Reshaping a nanobody against a DUF2849 protein

The starting design is a 117-residue nanobody that rests against a DUF2849 domain-containing protein, using all three CDR loops and part of its framework. All structures and shifts in binding described here are computed, not measured.

Target sequence: MVEKVLTANRLADGISVWLDASGNWVESLQDAFVARHAEAVAALEATGKRSFDENKVVDVNVIDVEEVDGTLRPLRMRERIRAEGPSIPYAPGYSGLAGPKNVAA

Starting nanobody: EVQLVESGGGLVQPGGSLTLSCAASGFTVSSYIMAWYRQAPGKKRELVAYIFINGDTVYMKSVKGRFTISRDNAKNSVYLQMNSLRAEDTAVYYCAALDRRGYDDYWGQGTLVTVSS

The two are predicted to dock like this:
């Protein structure tokens, strides 16, 4: 079973974002469009390239997710941290690690 | 009952143009991601273009600038304007509706486009 979402960081402010079915980059993974077959994954890849080329986002990735009790959860820990914590724009002293609630564990 | 019916396929010379139509019934095209895919003989089905619910469009690299996807909500239809056709554009073209949650997808039966000298 293929379950993938498109994620990136918004160029203007560095916020972690996910692509929804409306074509908007949203700040919650729970609102993302989920590609469940190869044709839909191809659409995510094409959209990612366009958004990167148009300077809307950086660090574009198609990532694996699973549905746990109606909630989308990335398979990889790095992506769980990005999805669960608030996105923090660059600031002096920021390490680039996940938000404080994920670091404390 | 959901149906997607493609039309407008045919034989065309290289450099020519065709307009494909996709009439939808049983659902509202403006509530779905609408897409065109194609499948050449012996090849995997591939994305051509699609249009998001907000109307924003995405194209595969080889057709960008030559093909245009559009949606007419009043006619509940989607179109693919194909210009500057090449032999490698020969394929069966499929209209598809992608559910906003990714669970229910609808597909048409396809229309054949042949680009030949």
């Amino acid at each position: 079973m293929v379950e993938k979402v498109l994620t990136a960081n918004r160029l203007a402010d560095g916020i972690s974002v996910w692509l929804d079915a409306s074509g908007n980059w949203v700040e919650s993974l729970q609102d993302a469009f989920v590609a469940r077959h190869a044709e839909a994954v191809a659409a995510l890849e094409a959209t990612g390239k366009r958004s990167f080329d148009e300077n809307k986002v950086v660090d574009v990735n198609v990532i694996d997710v699973e549905e746990v009790d109606g909630t989308l959860r990335p398979l990889r820990m790095r992506e769980r941290i990005r999805a669960e914590g608030p996105s923090i724009p660059y600031a002096p002293g920021y390490s680039g690690l996940a938000g404080p609630k994920n670091v404390a564990a | 009952e959901v149906q997607l019916v493609e039309s407008g396929g045919g034989l065309v010379q290289p450099g020519g143009s065709l307009t494909l139509s996709c009439a939808a019934s049983g659902f509202t095209v403006s509530s779905y991601i609408m897409a065109w895919y194609r499948q050449a003989p012996g090849k995997k089905r591939e994305l051509v273009a699609y249009i998001f619910i907000n109307g924003d469009t995405v194209y595969m690299k080889s057709v960008k600038g030559r093909f245009t996807i559009s949606r007419d909500n009043a006619k509940n239809s989607v179109y693919l304007q194909m210009n500057s056709l090449r032999a490698e554009d020969t394929a069966v073209y499929y209209c598809a509706a992608l559910d906003r949650r990714g669970y229910d997808d609808y597909w048409g039966q396809g229309t054949l486009v042949t680009v030949s000298s």

Numbering runs sequentially along each chain and follows no antibody scheme. In CDR1, Ile33 lies against target Ala21 and Phe33. In CDR2, Phe52, Ile53 and Asn54 hold the target loop around Ala21 and Ser22, while Asp56 forms a salt bridge with target Arg50. CDR3 reaches target Arg36, His37 and Glu67, and framework Tyr37, Leu47 and Trp107 meet the target helix carrying Glu39 and Ala43. Each candidate is built from, and compared with, the best design so far, called the working design.

Problem: Is the Ile33Leu candidate predicted to bind worse than the starting design?

Solution: Yes, it is predicted to be worse, so isoleucine stays. Leucine keeps the contact with target Phe33 but loses Ala21, and new contacts in CDR3 do not compensate. The two side chains are equal in size, which suggests that shape matters here.

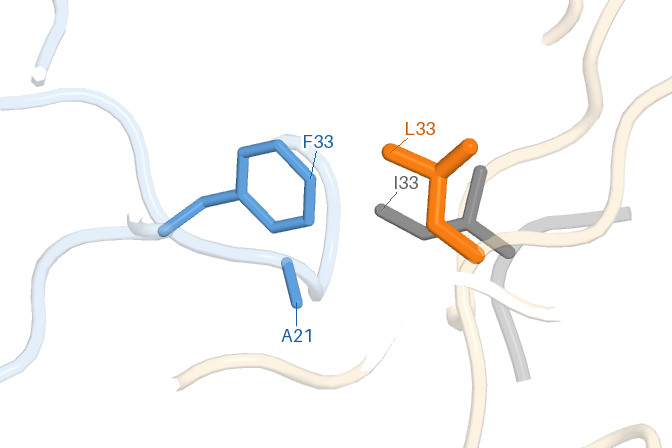
Ile33Leu beside target Ala21 and Phe33, with the old side chain gray, the new one orange and target residues blue. Dashes in these pictures mark polar contacts in a single prediction; the description keeps to bonds found in a majority of the models.

Problem: Does Tyr50Asn, in CDR2, reduce the predicted affinity?

Solution: No, predicted affinity rises, and Asn50 enters the working design. Tyrosine lies against target Ala43 and hydrogen bonds to its backbone and to Thr47, whereas asparagine only grazes Ala43. Burying a polar group means stripping away its water, and those bonds may not repay the cost. Binder Arg100 also gains a backbone hydrogen bond with target Val34.

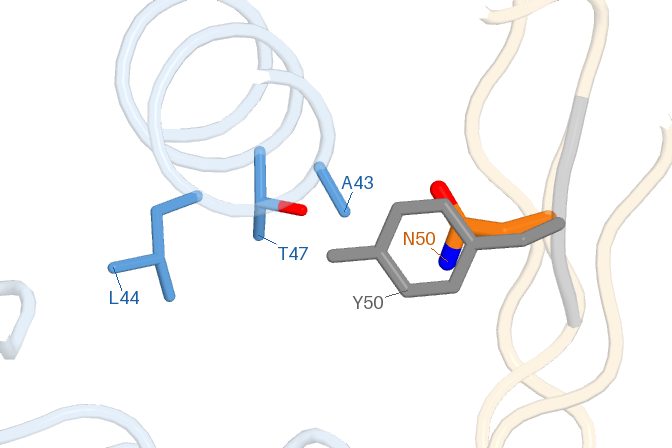
Tyr50Asn beside target Ala43, Leu44 and Thr47.

Problem: Can you tell whether Ile33Pro, Leu98Tyr and Tyr103Arg together improve affinity?

Solution: Predicted affinity drops sharply, and the candidate is discarded. Proline loses target Phe33, and the backbone bond to target Val34 disappears. In CDR3, however, Tyr98 extends from target Phe33 to His37 and Ala40, and Arg103 trades tyrosine's contacts for a salt bridge with target Glu67. This result alone cannot apportion the blame.

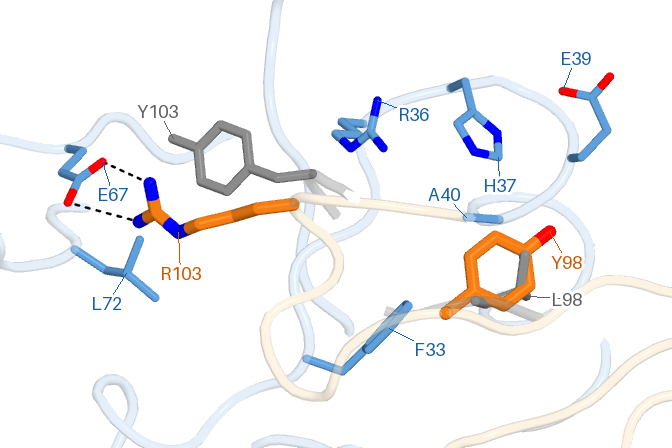
Leu98Tyr and Tyr103Arg among target Phe33, Arg36, His37, Ala40 and Glu67.

Problem: What is the likely effect of Ile33Met, Asp99Tyr and Gly102Trp?

Solution: A large loss in binding is predicted, so none is kept. Methionine, like leucine, misses target Ala21. In CDR3, Tyr99 only brushes target Phe33, while Trp102 reaches target Glu67. Hydrogen bonds from binder Ile53, Arg100 and Tyr103 are lost, perhaps because the added bulk shifts the loops.

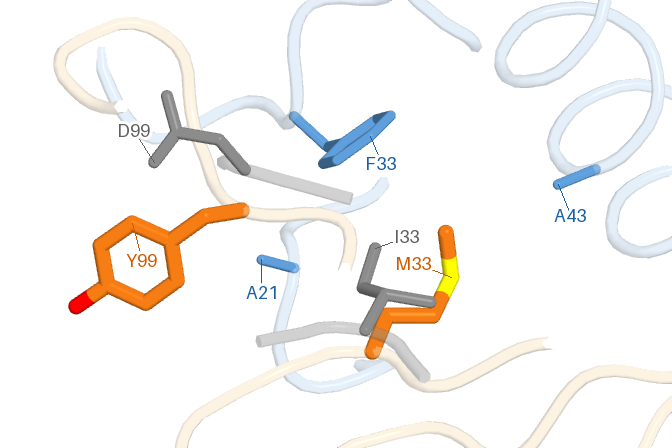
Ile33Met and Asp99Tyr near target Ala21, Phe33 and Ala43.

Problem: Is a candidate with Phe52Tyr, Val58Ser, Tyr103Lys and Asp105His expected to keep, gain or lose binding?

Solution: It is expected to lose binding heavily, and is dropped. In the working design, Phe52 and Val58 flank target Thr47, while Tyr103 and Asp105 hydrogen bond to target Arg36 and His37 respectively. The candidate cannot be placed reliably on the target, so its contacts offer no explanation.

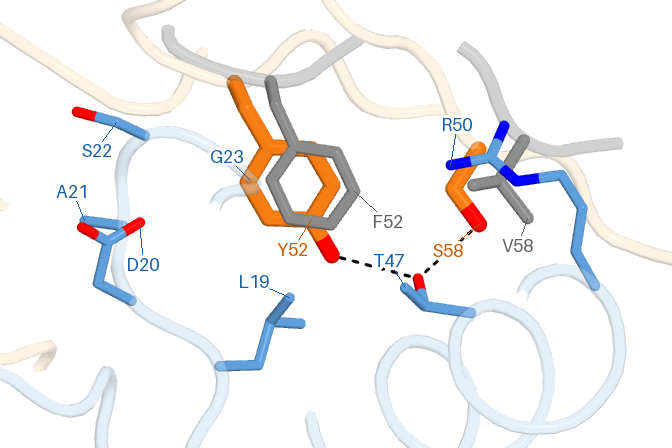
Phe52Tyr and Val58Ser near target Leu19, Ser22, Thr47 and Arg50.

Problem: Should the CDR3 changes Asp99Val, Arg101Tyr and Asp105Gln go forward?

Solution: No, they seem to undermine predicted binding severely. Binder Asp99 makes little contact, but in the working design Arg101 forms a salt bridge with target Glu67, and Asp105 hydrogen bonds to target His37. Tyrosine cannot supply arginine's charge, though with no trustworthy structure for the candidate, that reason is only a guess.

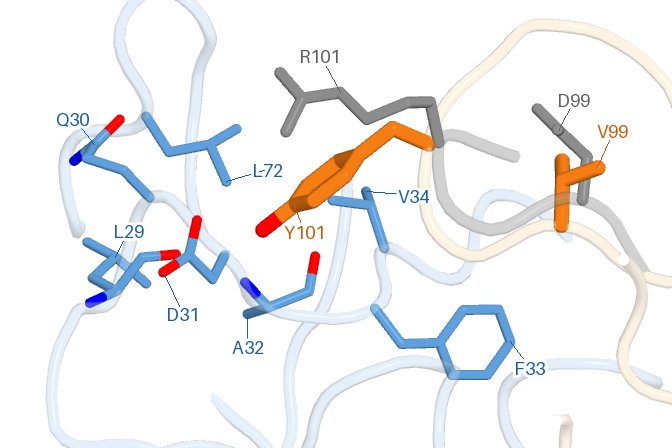
Arg101Tyr and Asp99Val, laid onto the working design's pose, near target Gln30, Phe33, Val34 and Leu72.

Problem: Is a candidate with Ile33Pro alone worse at binding than the working design?

Solution: Yes, it is predicted to be worse, and is set aside. Proline touches target Ala21 but not Phe33, and binder Ile53 loses its backbone bond with target Ala21. Together with the leucine result, this suggests that the side chain needs to span both target residues.

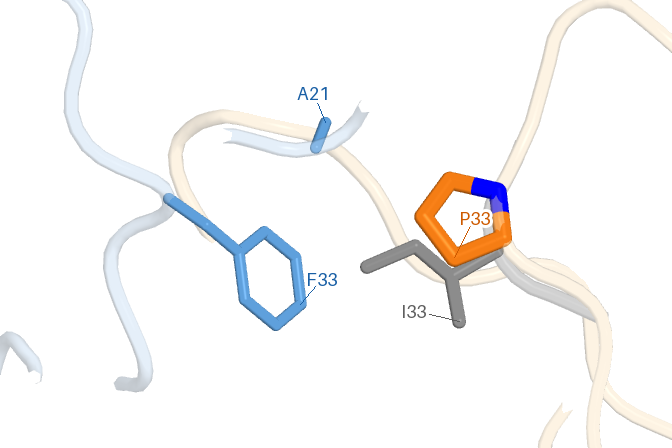
Ile33Pro beside target Ala21 and Phe33.

Problem: Do Phe52Arg, Val58Ile and Asp105Thr reduce affinity?

Solution: Yes, they greatly reduce predicted affinity, and none is kept. Binder Phe52 covers target Leu19, Ser22, Gly23 and Thr47, an uncharged patch that may suit arginine poorly. The other changes alter residues facing target Ala46 and His37. No dependable bound arrangement emerges, so the cause remains open.

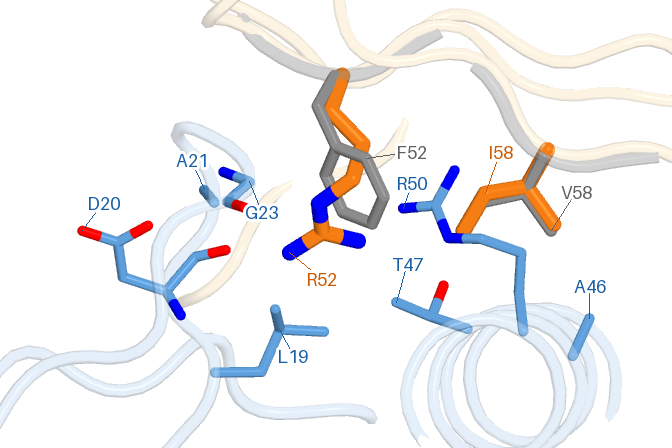
Phe52Arg and Val58Ile, laid onto the working design's pose, near target Leu19, Gly23, Ala46 and Thr47.

Problem: Would you say that Ile33Pro, Leu98Val and Arg100Pro improve affinity?

Solution: No, computed affinity drops steeply, and the working design stands. Val98 still meets target Phe33, but Pro33 again does not. Pro100, which has no backbone NH to donate, loses the bond with target Val34. Binder Tyr37 and Ile53 also lose their hydrogen bonds, so the disturbance seems to spread beyond the changed sites.

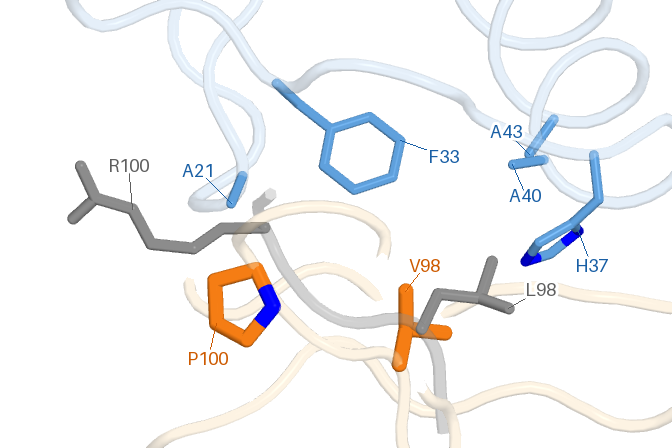
Arg100Pro and Leu98Val near target Ala21, Phe33, His37 and Ala40.

Problem: What is the likely effect of Thr57Ile, Arg100Lys and Tyr103Arg?

Solution: A gain in binding is predicted, and all three join the working design. Ile57 and Lys100 preserve the backbone bonds to target Arg50 and Val34. Arg103 replaces tyrosine's hydrogen bonds to target Arg36 and Glu67 with a salt bridge to Glu67. That attraction may outweigh repulsion from the nearby Arg36, but no change is tested alone.

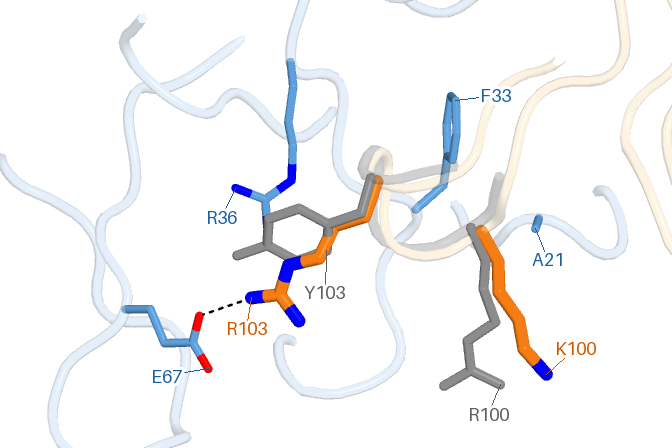
Arg100Lys and Tyr103Arg near target Ala21, Phe33, Arg36 and Glu67.

Problem: With Ile33Trp, Asn50Phe, Leu98Tyr and Asp105Tyr, is the nanobody expected to keep, gain or lose binding?

Solution: It is expected to gain binding, and all four are carried forward. Trp33 spans target Ala21 and Phe33 and reaches on to Ala43 and Leu44. Phe50 settles against target Ala43 with no hydroxyl to bury. Tyr98 adds target His37 and Ala40 to its Phe33 contact, while Tyr105 stays against His37 without aspartate's hydrogen bond. Elsewhere, binder Met60 meets target Ala46, and the backbone bond with target Val34 passes from binder Lys100 to Arg101. The rings plausibly help as a group by covering more nonpolar surface.

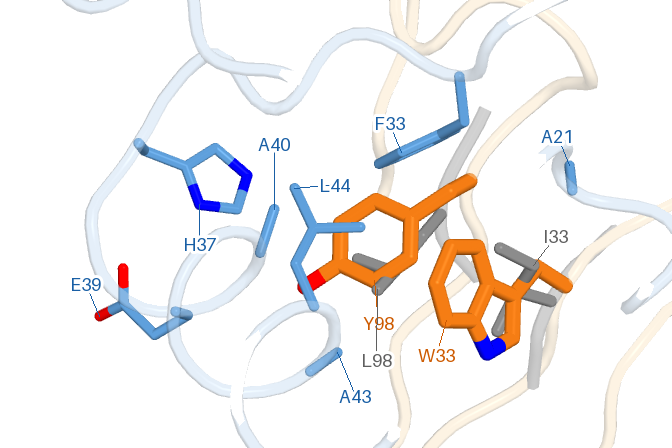
Ile33Trp and Leu98Tyr among target Ala21, Phe33, His37, Ala40, Ala43 and Leu44.

Problem: Should Phe50Tyr, Tyr98Phe, Gly102Asp and Arg103Tyr go into the working design?

Solution: No, they appear to weaken predicted binding greatly. Tyr50 adds hydrogen bonds to target Ala43 and Thr47, but Phe98 loses target His37, Asp102 loses glycine's backbone bond to target Arg36, and Tyr103 gives up the salt bridge with target Glu67. A loosened CDR3 and a buried hydroxyl may both contribute.

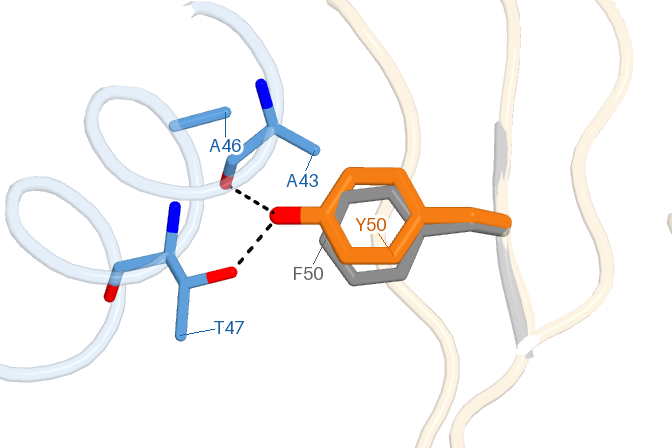
Phe50Tyr beside target Ala43, Ala46 and Thr47.

Problem: Is the candidate with Asn54Tyr, Tyr98His and Lys100Leu a worse binder than the working design?

Solution: Yes, it is predicted to be far worse, and is discarded. Tyr54 still touches target Ser22 but loses asparagine's hydrogen bonds with Ser22 and Asn24. His98 leaves target Phe33 and His37, lying against Glu39 and Ala40. Leu100 reaches target Ala21 while binder Ile53 lets go of it. CDR2's weakened hold on the target loop is one likely factor.

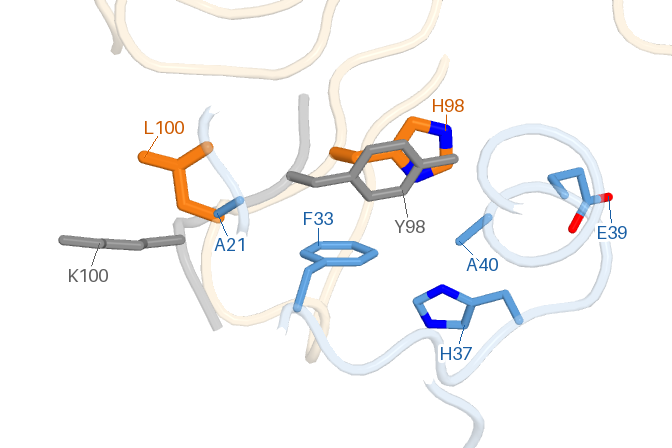
Tyr98His and Lys100Leu near target Ala21, Phe33, His37, Glu39 and Ala40.

Problem: Does Tyr105Leu reduce affinity?

Solution: Yes, it reduces modelled affinity, so tyrosine stays. Both side chains rest on target His37, so that contact alone does not explain the result. Although binder Tyr98 gains a hydrogen bond to target Ala40, the backbone bonds with target Ala21 and Val34 and the contact with Ala46 are lost. The ring may help seat the whole nanobody.

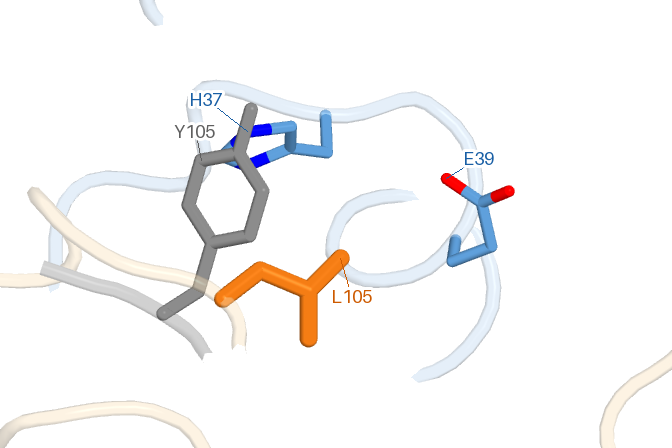
Tyr105Leu beside target His37 and Glu39.

Problem: Can you tell whether Ile53Leu, Asn54Thr, Val58Gln and Tyr98Val improve affinity?

Solution: Predicted affinity falls a long way, and none is kept. Binder Val58 makes little contact by now, but Ile53 and Asn54 anchor target Ala21 and Ser22, and valine is much shorter than the Tyr98 it replaces. The candidate's placement is too uncertain to show which change matters.

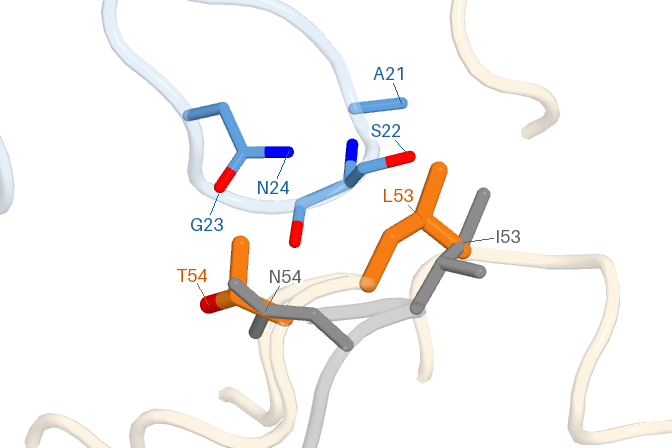
Asn54Thr and Ile53Leu, laid onto the working design's pose, near target Ala21, Ser22, Gly23 and Asn24.

Problem: What is the likely effect of Phe50Gln, Phe52Tyr and Tyr98Leu?

Solution: A loss in binding is predicted, and the working design stands. Gln50 and Tyr52 both gain hydrogen bonds to target Thr47, and Gln50 also bonds to the backbone of target Ala43. Leu98 loses target His37, and the backbone bonds with target Ala21 and Val34 go. Again, extra polar contacts on this helix do not seem to compensate.

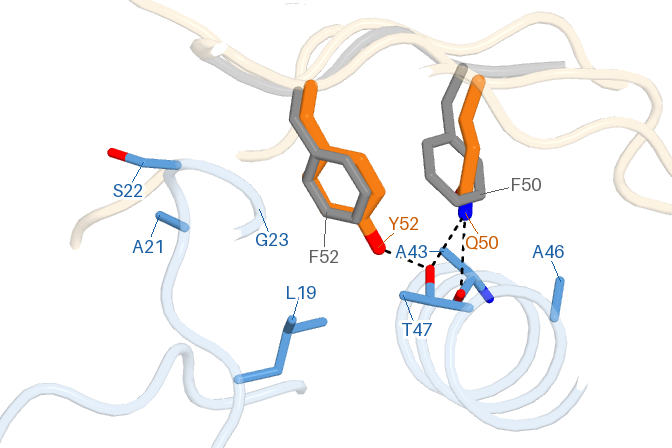
Phe52Tyr and Phe50Gln near target Leu19, Ser22, Gly23, Ala43 and Thr47.

The best design overall is the eleventh candidate, which is predicted to bind far better than the start, with a confidently modelled interface. Relative to the start, it carries Ile33Trp, Tyr50Phe, Thr57Ile, Leu98Tyr, Arg100Lys, Tyr103Arg and Asp105Tyr.

Final nanobody: EVQLVESGGGLVQPGGSLTLSCAASGFTVSSYWMAWYRQAPGKKRELVAFIFINGDIVYMKSVKGRFTISRDNAKNSVYLQMNSLRAEDTAVYYCAAYDKRGRDYYWGQGTLVTVSS

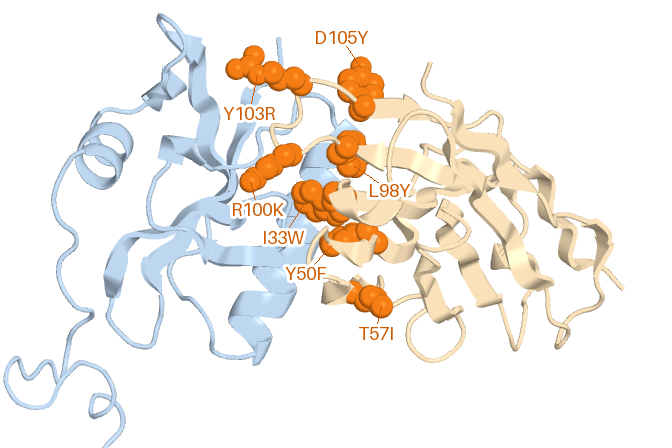
The final complex, with the target pale blue, the binder pale orange and side chains that differ from the start as orange spheres.

Against this target, the predictions favor broad aromatic contact. Binder position 33 does best with a hydrophobic side chain spanning target Ala21 and Phe33, as tryptophan does. Binder Phe50 covers target Ala43, while Tyr98 and Tyr105 meet target His37. These residues arrive together, so their separate contributions are mostly inferred, though Tyr105 directly outperforms leucine.

Around that core, the predictions favor keeping binder Phe52, Ile53 and Asn54 on the target loop at Ala21 and Ser22, and keeping the CDR3 backbone, including Gly102, bonded to target Val34 and Arg36. Binder Asp56 and Arg103 supply opposite charges for target Arg50 and Glu67, and framework Tyr37 and Trp107 remain against target Glu39. The predictions disfavor proline or leucine at binder position 33, side chains at binder position 50 that hydrogen bond to target Ala43 and Thr47, and combinations that break the backbone bonds with target Ala21 or Val34.